# Reading a Greasy Patch Between Two Arginines

MerR, the mercuric resistance operon regulatory protein, switches bacterial mercury-resistance genes on and off. The target here is the protein from *Glaciecola punicea*, or perhaps one domain of it. Every structure below is a computed model, and each reported effect on binding rests on a computational interface score, not an experiment.

Target sequence: MQIKQLASETGVGSYTIRYYEDIGLLPQARRSDIGYRRYNQYDVLSLNFIRRCKDLRMPLVAIKSLVAVQA

Starting binder, a 90-residue helical minibinder: MILLLLRILESFYEPVKKEGGGSEEFRDSIKELAKELRKIKDEHDDKDLVELARDFFDFWIAKAERKNVPPIVKEKLKKAKEKVEKILEE

Structure prediction before any mutation:
């Protein structure tokens, strides 16, 4: 799926998704043959969890530890 | 609700001998989840914390399915999710 569908399914804005990639909270997105960011169900579940953590006001360093993202 | 959840998380602190060496990452994350839940539990409804844990296990089950982890680790994660979901039903 593309970034707009991921944003719709998770309630996380597209710019926030890109920000999370930049700071290492999410892995860098894979690209389609024509260069669009490509996401899967794993990314949906990651963002659902991250969003819930943010709603409960967890600090970013704690969230990173919980998702254990490796670039 | 939260006390039962924390007991479920604590069941992961001891490795199962058949796990091999590849499961330390999720166990460390579970310990960190329990630590963070204890910090914030007085500030939030127990239901919100249990829903967080449900989403945590959904994420880790999906990660375990993508990785070549021992079946006993996957089964333990799935059973933990089932227990967490039962808390939400009560």
């Amino acid at each position: 799926m593309q970034i707009k569908q991921l944003a719709s399914e998770t309630g996380v804005g597209s710019y926030t998704i890109r920000y999370y990639e930049d700071i290492g909270l999410l892995p860098q997105a894979r690209r389609s043959d024509i260069g669009y960011r490509r996401y899967n169900q794993y990314d949906v579940l990651s963002l659902n969890f991250i969003r819930r953590c943010k709603d409960l006001r967890m600090p970013l360093v704690a969230i990173k530890s919980l998702v254990a993202v490796q670039a | 609700m939260i006390l039962l959840l924390l007991r479920i998380l604590e069941s992961f602190y001891e490795p199962v001998k058949k796990e091999g060496g590849g499961s330390e990452e999720f166990r460390d994350s579970i310990k960190e989840l329990a630590k963070e839940l204890r910090k914030i539990k007085d500030e939030h409804d127990d239901k919100d914390l249990v829903e967080l844990a449900r989403d945590f296990f959904d994420f880790w089950i999906a990660k375990a399915e993508r990785k070549n982890v021992p079946p006993i680790v996957k089964e333990k994660l799935k059973k933990a999710k089932e227990k967490v979901e039962k808390i939400l039903e009560e």

The target site mixes two kinds of chemistry. Y42, L45, F49, L56, M58, L66, V67 and V69 offer greasy surface, while R52 and R57 add positive charge and stretches of backbone near L56 and L66 can accept or donate hydrogen bonds. A binder must cover the grease without stranding the polar groups. The starting design used two helices: one ran E25, S29, L33, E36 and I40 along the site, and the other supplied E51, L52, D55, F59, W60 and K63.

## L33Y + F56L + F59Y + R66Q

In the starting design, L33 packed on the target's L66, F56 on F49, and R66 on Y42. F59 sat deepest in the grease, against Y42, L45, S46 and V67.

With L33Y + F56L + F59Y + R66Q in place, predicted binding fell. Y59 gained a hydrogen bond to the backbone of V67 but lost Y42, while Y33 and L56 each picked up an extra greasy neighbor. Elsewhere, S29's hydrogen bond and the I40 and E51 packing disappeared, which may have outweighed the gains. The starting design remained the best so far.

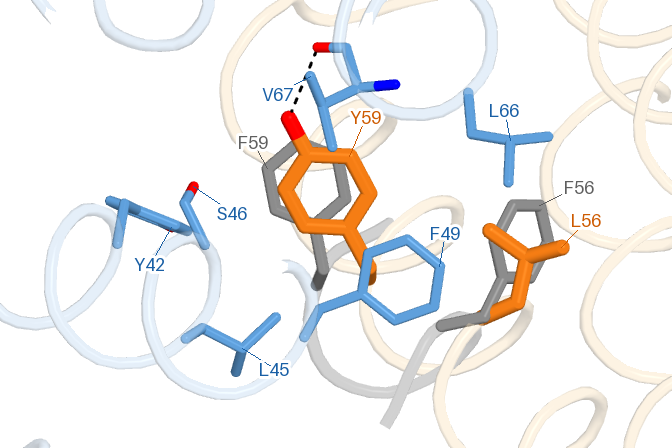
F59Y and F56L near target residues Y42, L45, F49, L66 and V67, with old side chains in gray, new ones in orange and target residues in blue. The close-ups each come from a single predicted structure, whose polar contacts are dashed; the description keeps to bonds found in a majority of the models.

## F26M + F56G + K67E + E90Q

Only F56 had a steady target contact here, its ring resting on F49. F26, K67 and E90 had none.

For the F26M + F56G + K67E + E90Q variant, the predicted strength of binding grew, and all four swaps were carried forward. G56 only skimmed F49, but binder residues F59 and W60 now both packed there. Removing a bulky ring may have made room for them, though the other three swaps could have contributed.

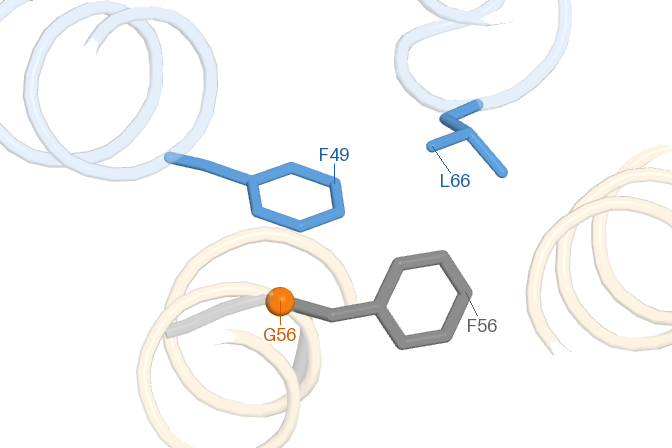
F56G beside target residues F49 and L66.

## L49Y + G56L

In the best design so far, L49 grazed the target's L56, and G56 made only light contact with F49.

L49Y + G56L was likely a severe setback, by prediction. Y49 packed on L56, and the new leucine reached F49 and L66, yet F59 lost L45 and I40 lost L56. The added bulk may have pushed better-placed side chains aside. Neither swap was kept.

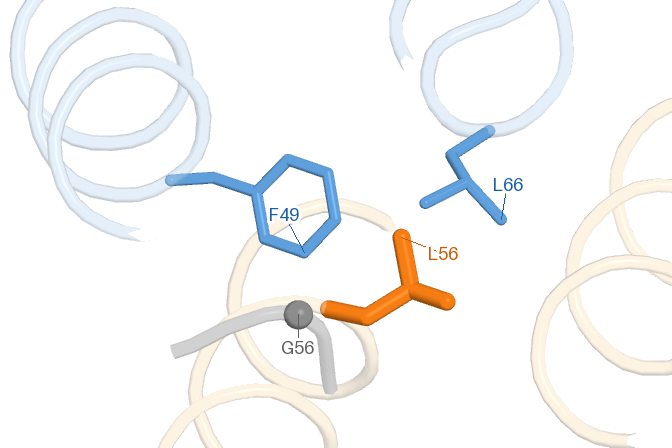
G56L beside target residues F49 and L66.

## G22I + I40K + H44F + L52A

G22 touched nothing steadily. I40 packed on the target's L56, and H44 both packed there and hydrogen-bonded to its backbone. L52 spread over F49, R52, C53, L56 and M58.

Relative to the running best, G22I + I40K + H44F + L52A probably bound better, according to the model, and became the new best. K40 hydrogen-bonded to the backbone of L56 and R57, F44 packed on both residues, and A52 kept only faint contacts. A long, charged side chain may suit that exposed backbone better than a greasy one, but the swaps were not separated.

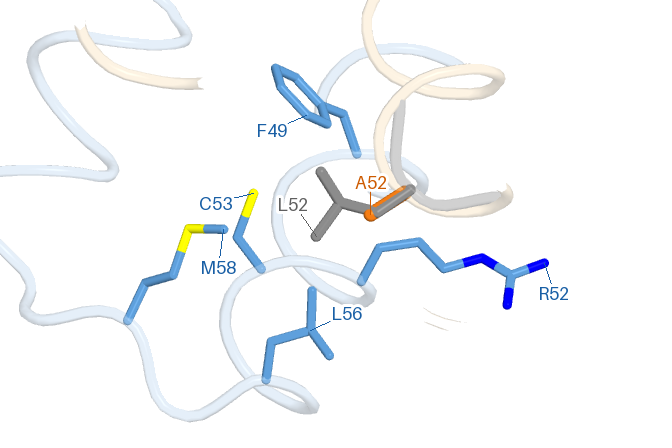
L52A near target residues F49, R52, C53, L56 and M58.

## F59I + W60Y

F59 now covered the target's Y42, L45, S46, F49 and V67. W60 packed on F49 and hydrogen-bonded to the backbone of L66.

With F59I + W60Y in place, predicted binding fell. I59 held only L45 and F49, while Y60 moved to V69 and lost the hydrogen bond. The likeliest reason is that isoleucine, smaller and not aromatic, covers less of the patch. The best design stayed as it was.

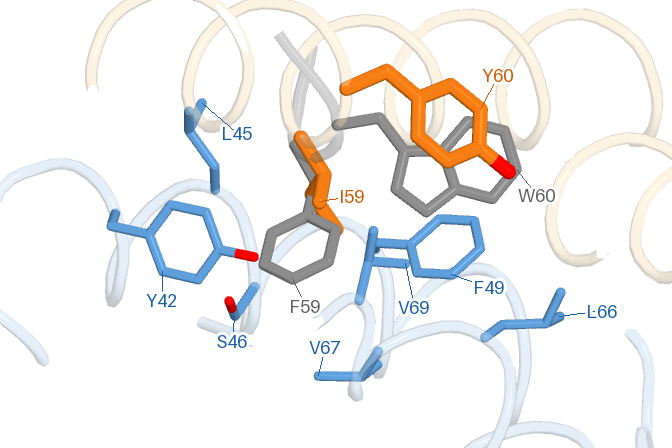
F59I and W60Y near target residues Y42, L45, F49, L66, V67 and V69.

## S29Y + E36F + F44M + K63W

S29 hydrogen-bonded to the backbone of the target's S65 and packed on L66. E36 lay against M58 and A62, F44 against L56 and R57. K63 packed on Y42 and hydrogen-bonded to the backbone of A68.

For the S29Y + E36F + F44M + K63W variant, the predicted strength of binding shrank sharply. The model found no dependable placement for the binder, so there are no new contacts to interpret. Two small or polar side chains became large aromatics, which may have been hard to fit. All four swaps were dropped.

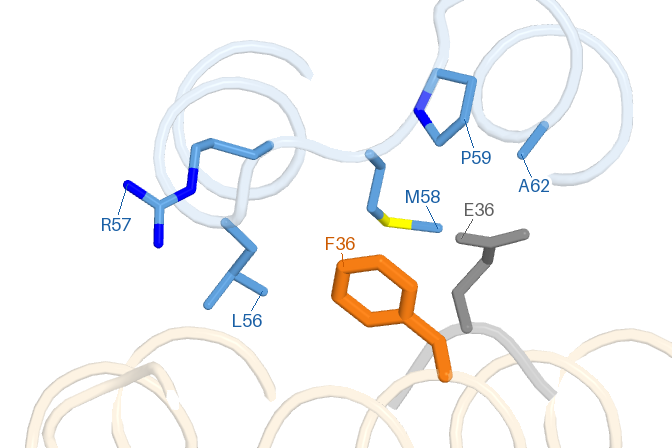
E36F near target residues L56, R57, M58, P59 and A62.

## E25P + L49M

E25 packed on the target's A68, with no charged partner, and L49 packed on L56.

E25P + L49M was likely a wash, by prediction. P25 made no steady contact, while M49 still packed on L56. K40 lost one of its two backbone hydrogen bonds, and A52 gained R52. Methionine is greasy like leucine, which may be why position 49 tolerated the change. The earlier design was retained.

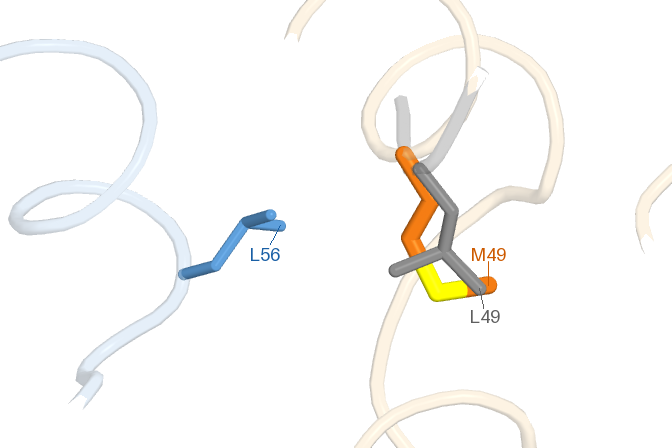
L49M beside target residue L56.

## E25R + E51L

E25 again started against the target's A68. E51 packed on R52 and formed a salt bridge with it.

Relative to the running best, E25R + E51L probably bound about the same, in the model's estimate. R25 only brushed A71, and L51 kept its packing on R52 but not the salt bridge. The binder's D55 still offered R52 a negative partner, which may have softened the loss. These swaps were not carried forward.

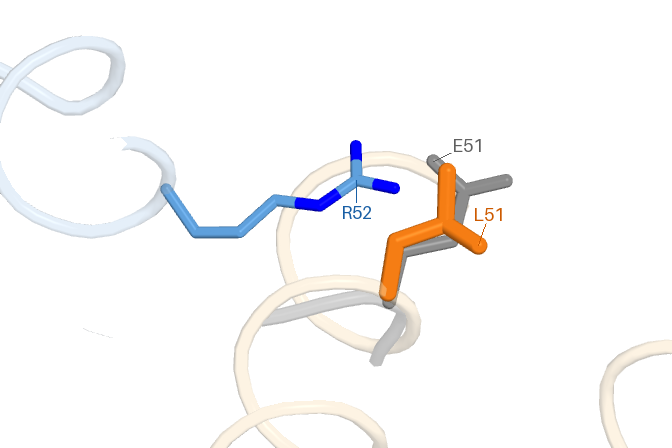
E51L beside target residue R52.

## K40Q + F59Q

K40 hydrogen-bonded to the backbone of the target's L56 and R57, and F59 filled the greasy patch from Y42 to V67.

With K40Q + F59Q in place, predicted binding fell steeply. The binder's placement became too uncertain to read any contacts. Putting a polar amide where an aromatic ring had met grease is a plausible cause, but K40Q changed at the same time. The best design was unchanged.

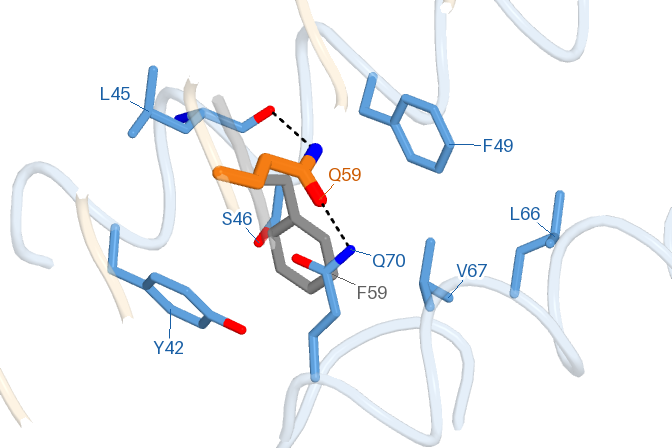
F59Q near target residues Y42, L45, F49, L66 and V67.

## L37V + E51K + A52D + K63N

L37 and A52 made only light contacts, L37 with the target's L56 and M58, A52 with F49, R52 and L56. E51 held its salt bridge to R52, and K63 touched Y42 and the backbone of A68.

For the L37V + E51K + A52D + K63N variant, the predicted strength of binding shrank greatly, again without a trustworthy pose. E51K would set a positive charge near the positive R52, a likely liability, though four changes are tangled together here. None was kept.

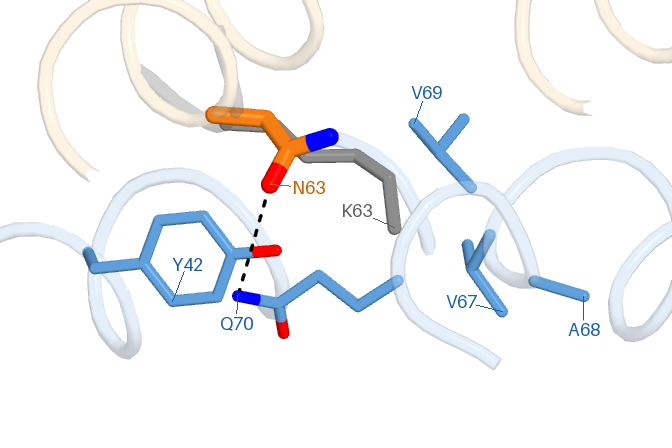
K63N near target residues Y42, V67, A68, V69 and Q70.

## E36D + K40L

E36 packed on the target's M58 and A62, while K40 hydrogen-bonded to the backbone of L56 and R57.

E36D + K40L was likely a major setback, by prediction, and the binder could not be placed with confidence. Leucine cannot form K40's side-chain hydrogen bonds, and aspartate is shorter than glutamate. Either loss could matter. The best design stood.

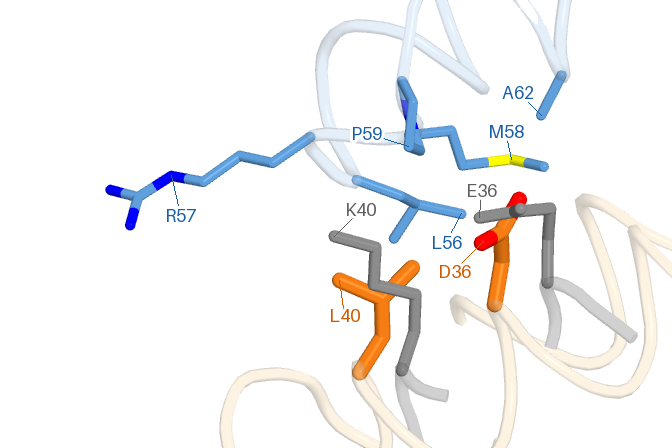
K40L and E36D near target residues L56, R57, M58, P59 and A62.

## E25R + F44W + A52M + R66Y

E25 packed on the target's A68, F44 on L56 and R57, and R66 on Y42. A52 made only faint contacts.

Relative to the running best, E25R + F44W + A52M + R66Y probably bound much worse, the model suggested. M52 packed on R52, C53, L56 and M58, but W44 lost R57, K40 lost a hydrogen bond, and W60 lost F49. Extra bulk at 44 and 52 may have disturbed these neighbors. The swaps were rejected.

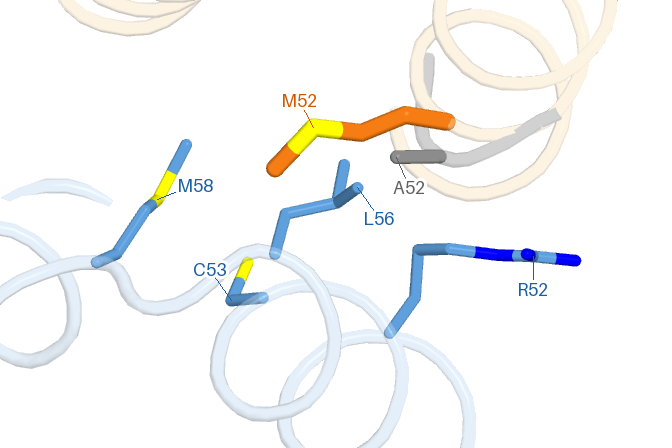
A52M near target residues R52, C53, L56 and M58.

## K63A + K81L

K63 packed on the target's Y42 and hydrogen-bonded to the backbone of A68. K81 sat away from the target.

With K63A + K81L in place, predicted binding rose, and both swaps joined the best design. A63 gave up the hydrogen bond but packed on Y42 and V69, and I22, E25 and F59 also reached V69. A small side chain may let its neighbors close around that valine, though any contribution from K81L is unknown.

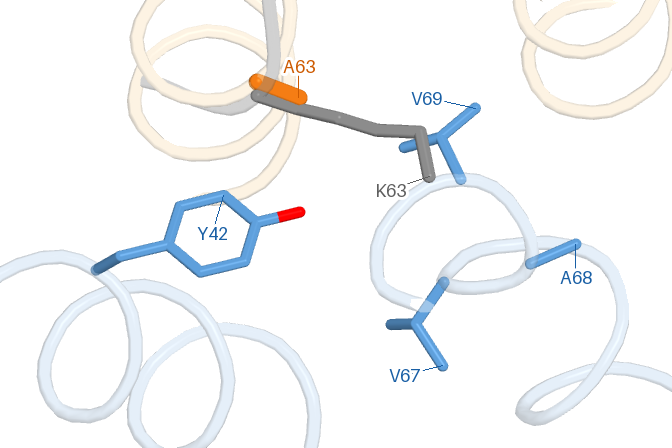
K63A near target residues Y42, V67, A68 and V69.

## S11D + E89A

Neither S11 nor E89 had a steady contact with the target.

For the S11D + E89A variant, the predicted strength of binding shrank. Both new residues stayed clear of the target, yet I22 lost V69, E25 lost A68, and S29 lost L66. The contacts do not show how such distant swaps would cause this. The design from before these swaps was kept.

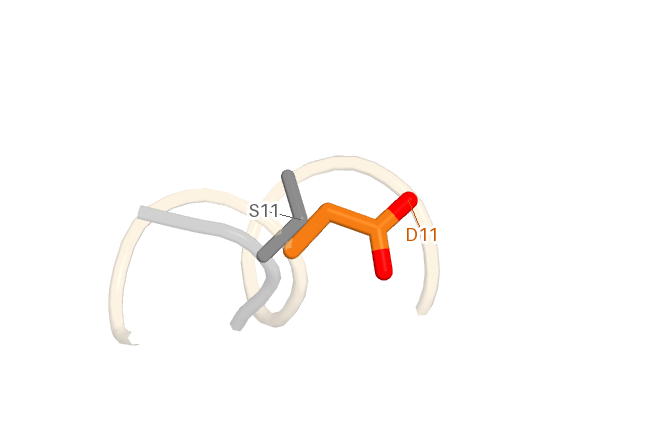
S11D, with no target residue close enough to be drawn.

## M26V + K40M + R54E + W60M

M26 brushed the target's V69. K40 and W60 hydrogen-bonded to backbone, K40 at L56 and R57, W60 at L66. R54 sat near R52, like charge facing like.

M26V + K40M + R54E + W60M was likely a large setback, by prediction, with no reliable pose. Methionine cannot replace either side-chain hydrogen bond, which may have outweighed any charge relief from R54E. Nothing was carried forward.

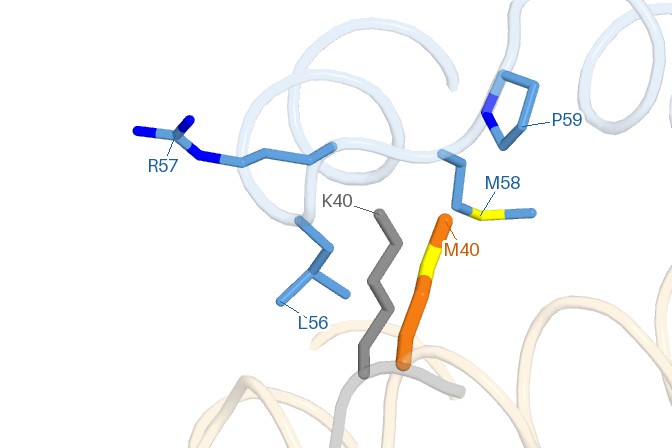
K40M near target residues L56, R57, M58 and P59.

## R7E + E36L + E51L + W60L

R7 touched nothing on the target. E36 packed on M58 and A62, E51 paired with R52, and W60 combined packing on F49 with a hydrogen bond to the backbone of L66.

Relative to the running best, R7E + E36L + E51L + W60L probably bound worse, as modelled. L36 gained L66, but L51 lost the salt bridge, and L60 swapped F49 and its hydrogen bond for V69. More grease may not have repaid the lost polar contacts. The best design kept its place.

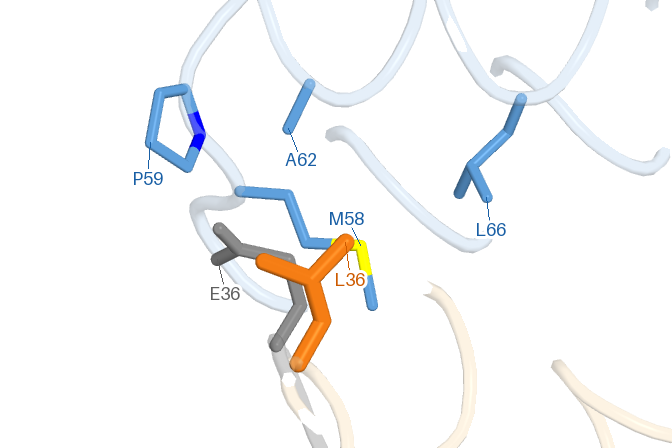
E36L near target residues M58, P59, A62 and L66.

## The design that came out ahead

The overall best was the design with K63A + K81L, built on the two earlier sets of accepted swaps. It was predicted to bind far better than the start.

Final sequence: MILLLLRILESFYEPVKKEGGISEEMRDSIKELAKELRKKKDEFDDKDLVEAARDGFDFWIAAAERENVPPIVKEKLKKALEKVEKILEQ

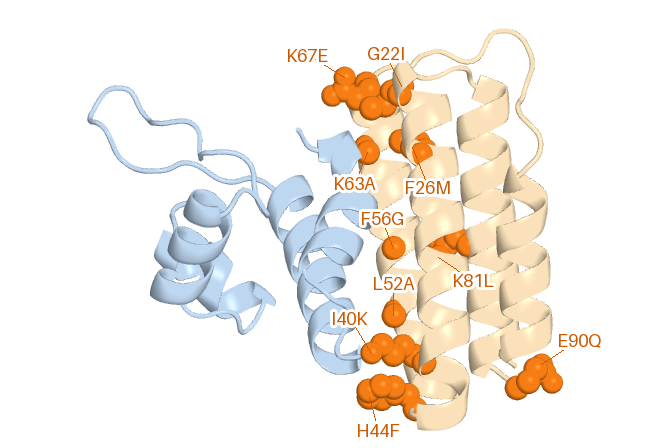
The whole final complex, with the target in pale blue, the binder in pale orange and the side chains that differ from the start as orange spheres.

## What this target wants from a binder

The predictions favor a large aromatic at 59, over Y42, L45, F49 and V67. Tyrosine, isoleucine and glutamine all appeared in weaker designs, though never alone. Tryptophan at 60 looks similarly valuable, since it joins packing with a backbone hydrogen bond.

Near L56 and R57, they favor lysine at 40 and phenylalanine at 44. Glutamine, leucine and methionine at 40 all came with large predicted losses, as did methionine and tryptophan at 44, always alongside other swaps.

Small residues seem to suit 52, 56 and 63, where bulkier versions accompanied poorer predictions. Glutamate at 36 is the safer choice. Acids facing R52 make chemical sense, but E51L alongside E25R cost little, so that salt bridge may be partly replaceable; a lysine there is best avoided. Position 25 looks forgiving, and 49 accepted methionine but not, in its one pairing, tyrosine.

The broader lesson is that more contact did not reliably mean better predicted binding. What the predictions favor is one well-filled aromatic patch, polar side chains that reach the backbone, and small residues between them.